The chemical problem at this site on phosphonoacetate hydrolase was to bind a surface made mostly of loops, where acidic and basic side chains lay close to exposed hydrophobic ones. A binder had to cover the nonpolar groups without stranding the charges. The starting binder was a 113-residue nanobody. Every structure and binding effect described here came from computation, and none was measured.

Target sequence: MSTAPACPQCSLDNTYADGALWICADCGFEWSAAEAPANAVVVRDSNGNVLDAGDTVTVIKDLKVKGSSIPLKQGTVIRNIRLVEDDAEHIEGNSDKIKGLVLKTCFLRKA

Starting nanobody sequence: DVQLVESGGGLVQPGGSLRLSCAASESLARISGVAWYRQGPGEQRELVAVIDDELVEGYADSVKGRFTISRDNAKNMVYLLMSNLRPEDTAVYYCNRNGRGPWGQGTQVTVSS

Here is the predicted structure of the unmutated complex.
């Protein structure tokens, strides 16, 4: 029984395993199921400062939060942020009032 | 890399208006946030206004009510309309993607009587 994944390059499912790698028989692309992308994107705040997991940011304007009647007010502090894999434009975090936030970095300032 | 080129700066009197333009080398539809920044003599570059791909706007407190950012994805343009200009708005203005990609040469805005 084969559970071969679709090729991430051409989206065809003619793939097979070779050791720790998957190989697409149609386009020849090779990848590891456990391997993260080789070039992690750099995440920056609204001023261009690099953001890392664990950083603290503040919100630079009032933001509406999907699914919440409570807005994020300008100046709200978000501590211990988490980065989103392969996403330079969002971070994840919590405020005192709202958990599970996904926020655009263009509206954030590194504290 | 998307290159952003600033234009539209000039010399204006206090209380005057000026519109800056930011031309993108590639489709703006591929990028979320574009912002205007300014840097006065001996100062750090500071955020002035930001607009995202959903046309949500943000402004620095010093320019709220006077400046308007806008975005025209069909023309690959971002604009900054500056009204009621003051001498302290004098700076080189830049547009950029939060420091992603190269900074342009900027466009000089000088507000002086």
């Amino acid at each position: 029984m084969s559970t071969a994944p679709a090729c991430p390059q051409c989206s065809l499912d003619n793939t097979y395993a070779d050791g720790a790698l998957w190989i697409c028989a149609d386009c020849g692309f090779e990848w590891s199921a456990a391997e993260a992308p080789a070039n992690a994107v750099v995440v920056r705040d609204s001023n261009g400062n690099v953001l890392d997991a664990g950083d603290t940011v503040t919100v630079i304007k009032d933001l509406k939060v999907k699914g919440s009647s409570i807005p994020l007010k300008q100046g709200t502090v978000i501590r211990n942020i988490r980065l989103v894999e392969d996403d330079a434009e969002h971070i994840e975090g919590n405020s005192d009032k709202i958990k599970g936030l996904v926020l655009k970095t263009c509206f954030l300032r590194k504290a | 890399d998307v290159q952003l080129v600033e234009s539209g700066g000039g010399l204006v009197q206090p209380g005057g208006s000026l519109r800056l333009s930011c031309a993108a080398s590639e489709s703006l539809a591929r990028i979320s946030g574009v912002a205007w920044y300014r840097q006065g003599p001996g100062e750090q570059r500071e955020l002035v206004a930001v607009i995202d791909d959903e046309l949500v706007e943000g402004y620095a407190d010093s320019v709220k009510g006077r400046f308007t950012i806008s975005r025209d994805n069909a023309k690959n343009m971002v604009y900054l309309l500056m009204s009621n200009l003051r001498p302290e708005d004098t700076a080189v203005y830049y547009c950029n993607r939060n420091g992603r990609g190269p900074w342009g040469q900027g466009t000089q805005v000088t507000v002086s009587s």

Residues were numbered sequentially along each chain, without an antibody numbering scheme. Initially, the binder's CDR2 residues Asp52, Asp53 and Glu54 formed salt bridges with target Lys104, while Val50 and Val56 rested against target Phe107. Binder Ser32 and Arg100 met target Glu89, and framework Tyr37 hydrogen-bonded to the backbone of target Ser46. Each design introduced substitutions into the best nanobody so far, termed the reference, and was compared with it.

## Design 1: positions 50, 57 and 98

With p.Val50Met and p.Glu57Gln in CDR2 and p.Asn98His in CDR3, predicted binding was weaker. Met50 kept target Phe107 but exchanged Cys106 for Ile60, and Gln57 made a backbone hydrogen bond to target Lys61. His98 still touched target Cys106, but met Ser46 instead of Asp45. The new contacts apparently did not repay those lost, although no single substitution could be blamed.

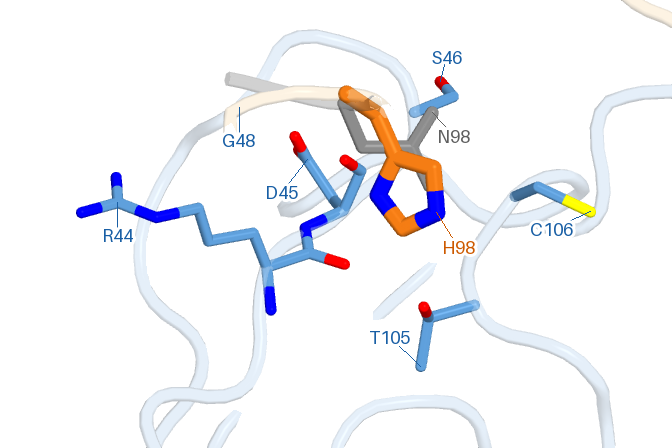
The p.Asn98His substitution near target Asp45, Ser46 and Cys106, with the old side chain gray, the new one orange and target residues blue. These views use one predicted model apiece and draw its polar contacts as dashes; the text counts only contacts that most of the models share.

## Design 2: positions 32, 52 and 100

The combination of p.Ser32Arg, p.Asp52Glu and p.Arg100Tyr was far inferior by the score, and the binder could not be placed reliably. Previously, Ser32 had touched target Glu89, Asp52 had paired with target Lys104, and Arg100 had bound target Glu89 and the Ala88 backbone. Tyrosine could not replace that salt bridge, and the other, longer side chains may have fitted poorly.

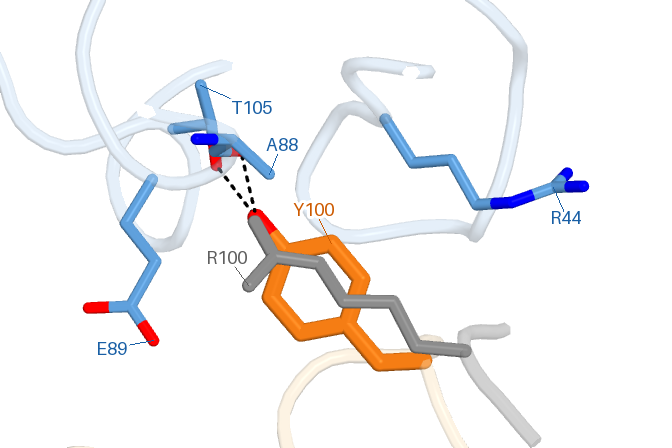
The p.Arg100Tyr substitution beside target Ala88 and Glu89.

## Design 3: position 99

In CDR3, p.Gly99Met was expected to reduce affinity. Glycine had only grazed target Arg44 and Gly48. The variant gave no dependable model of the complex, so contacts could not explain the decline, and the starting nanobody remained the reference.

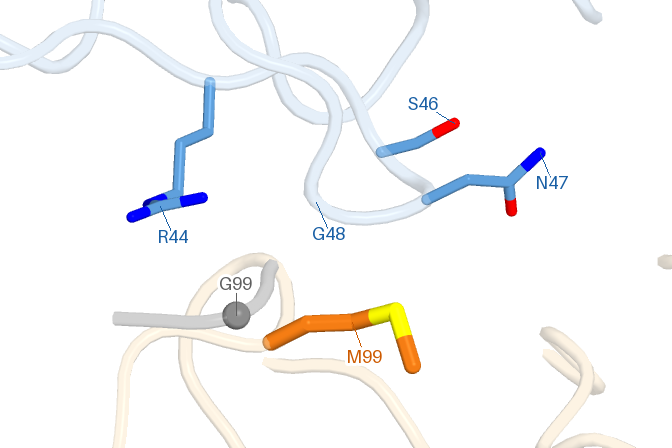
The p.Gly99Met substitution near target Arg44, Asn47 and Gly48.

## Design 4: position 52

After p.Asp52Gly, predicted binding was much weaker, and the binding geometry became uncertain. Asp52 had both paired with target Lys104 and lain against target Phe107. Glycine offered neither charge nor side-chain surface, and the neighbouring acids evidently could not compensate.

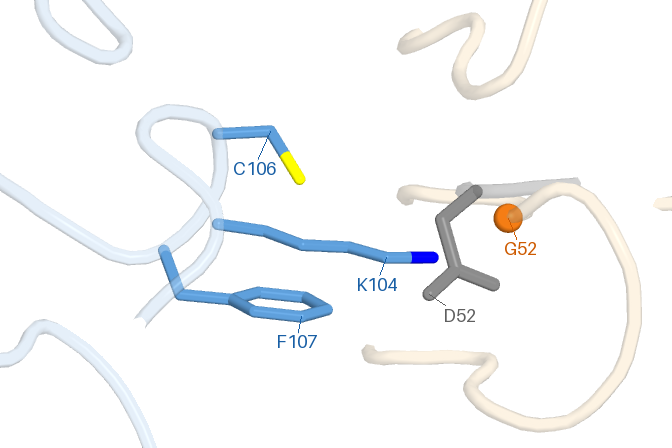
The p.Asp52Gly substitution beside target Lys104, Cys106 and Phe107.

## Design 5: position 32

The CDR1 substitution p.Ser32Val was expected to enhance affinity greatly. Serine had touched target Glu89, whereas valine reached Lys104 as well. Charged side chains have nonpolar stems, and a small branched hydrocarbon plausibly covered these without displacing the charged tips. Elsewhere, binder Val56 gained contact with target Lys61, and binder Asn98 a hydrogen bond to target Thr105. This design became the reference.

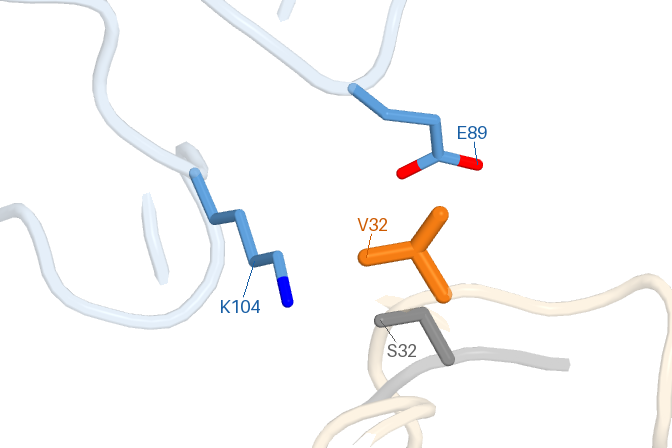
The p.Ser32Val substitution beside target Glu89 and Lys104.

## Design 6: position 54

Shortening a CDR2 acid through p.Glu54Asp left predicted binding essentially unchanged. Both residues formed the salt bridge with target Lys104, suggesting that reach mattered little here while the charge remained. The reference kept Glu54.

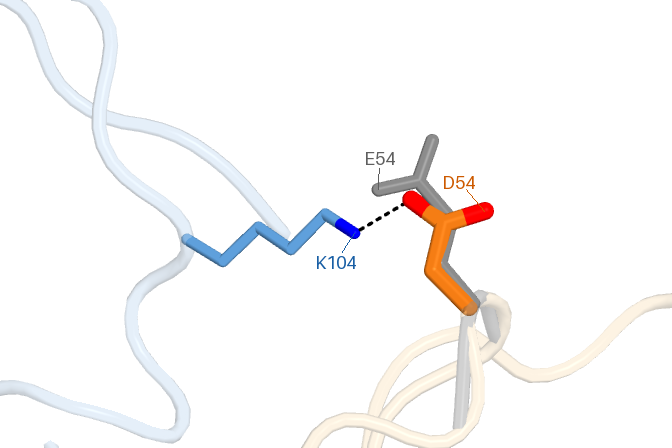
The p.Glu54Asp substitution beside target Lys104.

## Design 7: position 33

The p.Gly33Glu design was markedly inferior by the score and lacked a trustworthy placement. In CDR1, Gly33 had lain just within reach of target Cys106. Glutamate may have been too large for that space, or been repelled by nearby target Glu89.

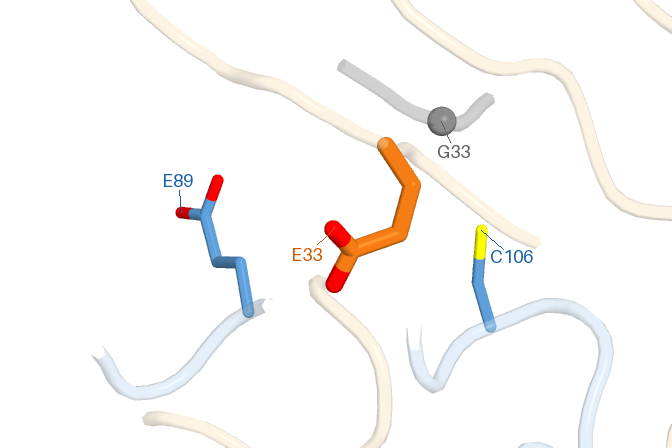
The p.Gly33Glu substitution near target Glu89 and Cys106.

## Design 8: positions 32, 52 and 57

Together, p.Val32Lys, p.Asp52Tyr and p.Glu57Tyr gave far weaker predicted binding, with no reliable complex. Glu57 had only brushed target Lys61, but Val32 and Asp52 had both contacted target Lys104. Removing an acidic partner of that lysine while adding a positive charge nearby was probably unfavourable, though the effects were not separated.

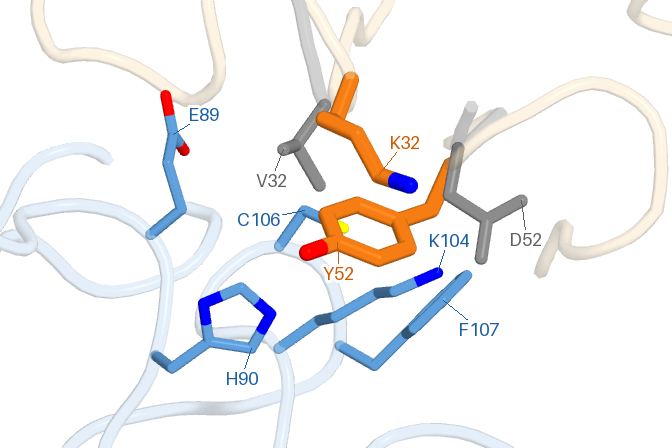
The p.Asp52Tyr and p.Val32Lys substitutions, laid onto the earlier design's pose, near target Glu89, Lys104 and Phe107.

## Design 9: position 99

Introducing p.Gly99Leu was expected to reduce affinity sharply. Glycine's faint contacts with target Arg44 and Gly48 gave way to an unresolved binding mode. Leucine's branched side chain may have suited this loop poorly, but no contacts were available to confirm it.

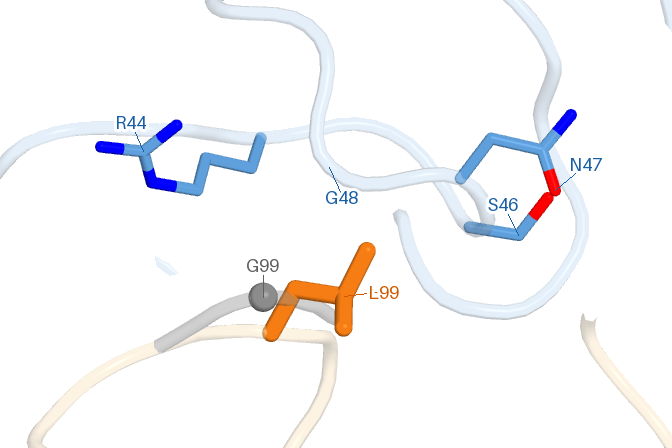
The p.Gly99Leu substitution near target Arg44, Asn47 and Gly48.

## Design 10: position 99

Predicted binding was much weaker with p.Gly99Asp. Aspartate settled against target Gly48 without forming a salt bridge to Arg44, and binder Asn98 lost its contact with target Asp45. An unpaired carboxylate near an acidic target residue may have disturbed the adjoining contacts.

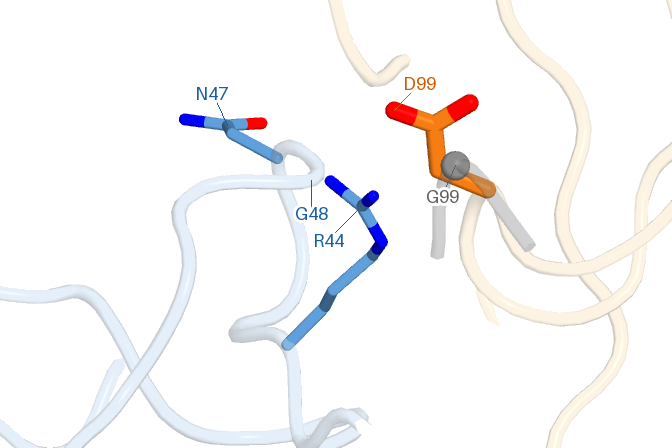
The p.Gly99Asp substitution near target Arg44, Asn47 and Gly48.

## Design 11: position 57

The conservative CDR2 substitution p.Glu57Asp proved far inferior by the score, and the binder's position was left in doubt. Glu57 had made only marginal contact with target Lys61, so the interface did not account for so large an effect.

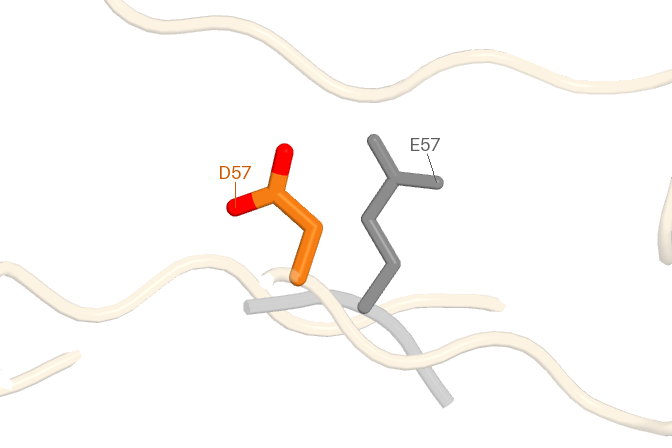
The p.Glu57Asp substitution, with no target residue close enough to be drawn.

## Design 12: positions 32, 56 and 58

Combining p.Val32Ile, p.Val56Thr and p.Gly58Pro was expected to reduce affinity greatly, and no convincing complex emerged. Val32 had fitted against target Glu89 and Lys104, while Val56 and, marginally, Gly58 had met target Lys61 and Phe107. Extra bulk at 32, a hydroxyl beside the aromatic ring or proline's backbone constraint could each have contributed.

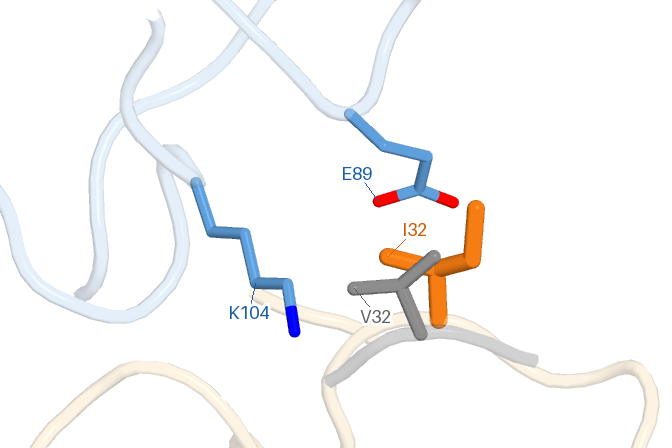
The p.Val32Ile substitution, laid onto the earlier design's pose, beside target Glu89 and Lys104.

## Design 13: position 99

When p.Gly99Met was made in the reference carrying Val32, predicted binding was stronger, and the substitution was retained. Where glycine had skimmed the loop, methionine lay against target Asn47 and Gly48. Binder Asn98 gave up target Cys106 but gained a hydrogen bond to the Arg44 backbone.

The same substitution had been unfavourable in design 3, which differed only in having Ser32. Valine may have seated the binder well enough for a flexible, unbranched side chain to follow the loop, which branched leucine and charged aspartate apparently could not do.

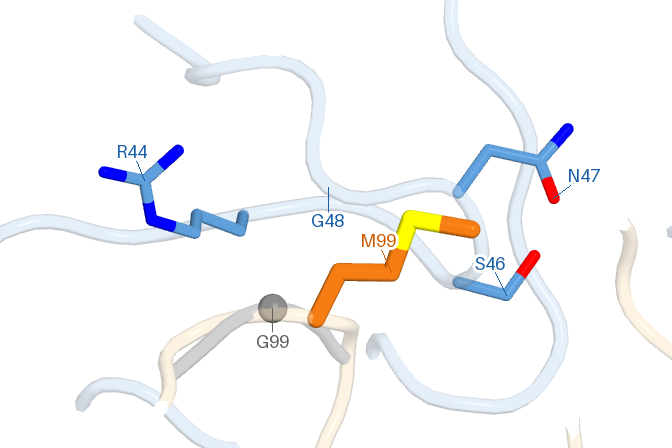
The p.Gly99Met substitution beside target Arg44, Asn47 and Gly48.

## Design 14: positions 30, 54 and 58

The design carrying p.Arg30Gln, p.Glu54Asp and p.Gly58Phe was superior by the score and became the reference. In CDR1, Gln30 lightly touched target Glu89, whereas arginine had made no lasting contact. Asp54 preserved the salt bridge to target Lys104. In place of glycine's slight contacts, Phe58 lay against target Ile60, Lys61 and Phe107, a largely nonpolar patch suited to an aromatic ring. Binder Val32 gained a backbone hydrogen bond to target Glu89, while binder Arg100 lost its salt bridge there.

Since p.Glu54Asp alone had been neutral, Phe58 was a plausible source of the gain, but it was never isolated from Gln30.

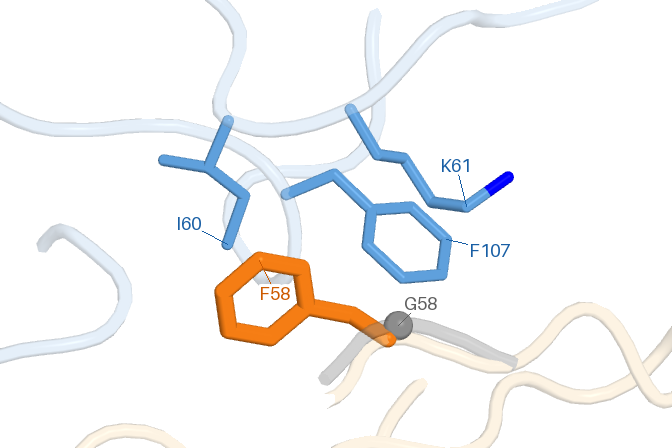
The p.Gly58Phe substitution beside target Ile60, Lys61 and Phe107.

## Design 15: position 99

With p.Met99Thr, predicted binding became far weaker. Threonine kept target Gly48 but no longer reached Asn47. Binder Asn98 lost its packing with target Arg44 and Asp45, and new contacts from Asn98 to target Cys106 and from binder Arg100 to target Ala88 did not compensate. The short, branched side chain seemed unable to hold CDR3 along this loop.

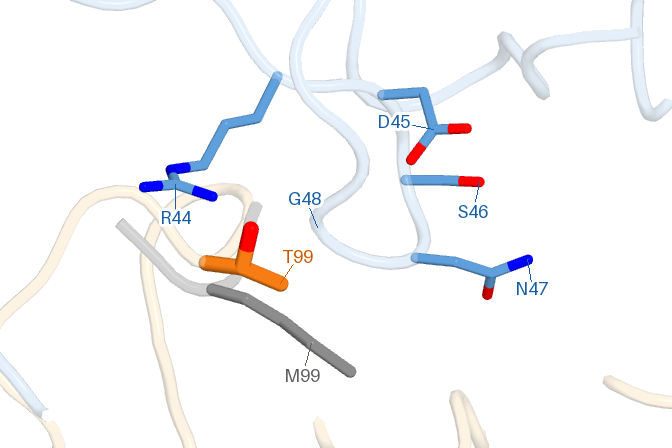
The p.Met99Thr substitution, with the old binder laid onto the new pose, near target Arg44, Asp45, Asn47 and Gly48.

## Design 16: positions 32, 33 and 99

The substitutions p.Val32Ser, p.Gly33Ser and p.Met99Gly were together expected to reduce affinity substantially. Ser32 hydrogen-bonded to target Glu89 but lost Lys104, Ser33 pressed against target Cys106, and Gly99 again only grazed target Arg44 and Gly48. Binder Arg100 recovered its salt bridge with target Glu89, yet Asn98 lost its packing with target Arg44 and Asp45 and its hydrogen bond to Thr105. Reversing two earlier gains probably explained the decline, leaving the effect of Ser33 unknown.

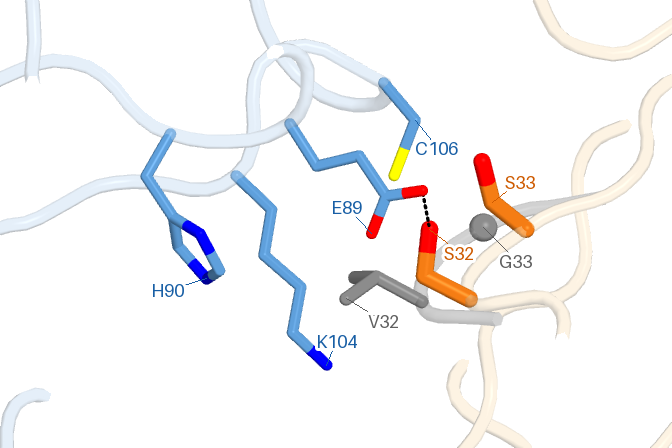
The p.Val32Ser and p.Gly33Ser substitutions near target Glu89, Lys104 and Cys106.

## The final design and the preferences of the site

Design 14 was the best overall, with far stronger predicted binding than the starting nanobody and a confidently modelled interface. It carried p.Arg30Gln, p.Ser32Val, p.Glu54Asp, p.Gly58Phe and p.Gly99Met.

Final nanobody sequence: DVQLVESGGGLVQPGGSLRLSCAASESLAQIVGVAWYRQGPGEQRELVAVIDDDLVEFYADSVKGRFTISRDNAKNMVYLLMSNLRPEDTAVYYCNRNMRGPWGQGTQVTVSS

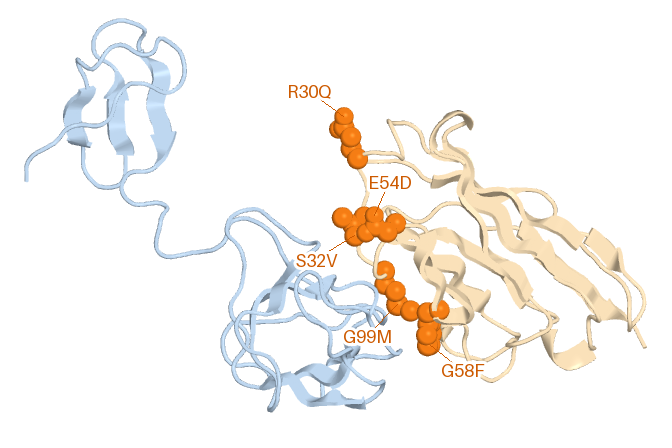
The whole final complex, with the target pale blue, the binder pale orange and side chains that differ from the start as orange spheres.

The predictions favoured an acidic cluster at binder positions 52 to 54 around target Lys104, with aspartate at 52 and either acid at 54. They favoured compact valine at 32, against target Glu89 and Lys104, and nonpolar cover for target Phe107 from Val50, Val56 and probably Phe58. Along target residues 44 to 48, the preferred binder presented Tyr37, Asn98 and, once Val32 was present, flexible Met99. Binder Arg97 supplied the final salt bridge to target Glu89.

The predictions disfavoured removing the Asp52 side chain, placing glutamate at 33, shortening Glu57, and putting leucine, aspartate or threonine at 99. Overall, they favoured keeping the target's charges paired while adding closely fitted nonpolar contact around them.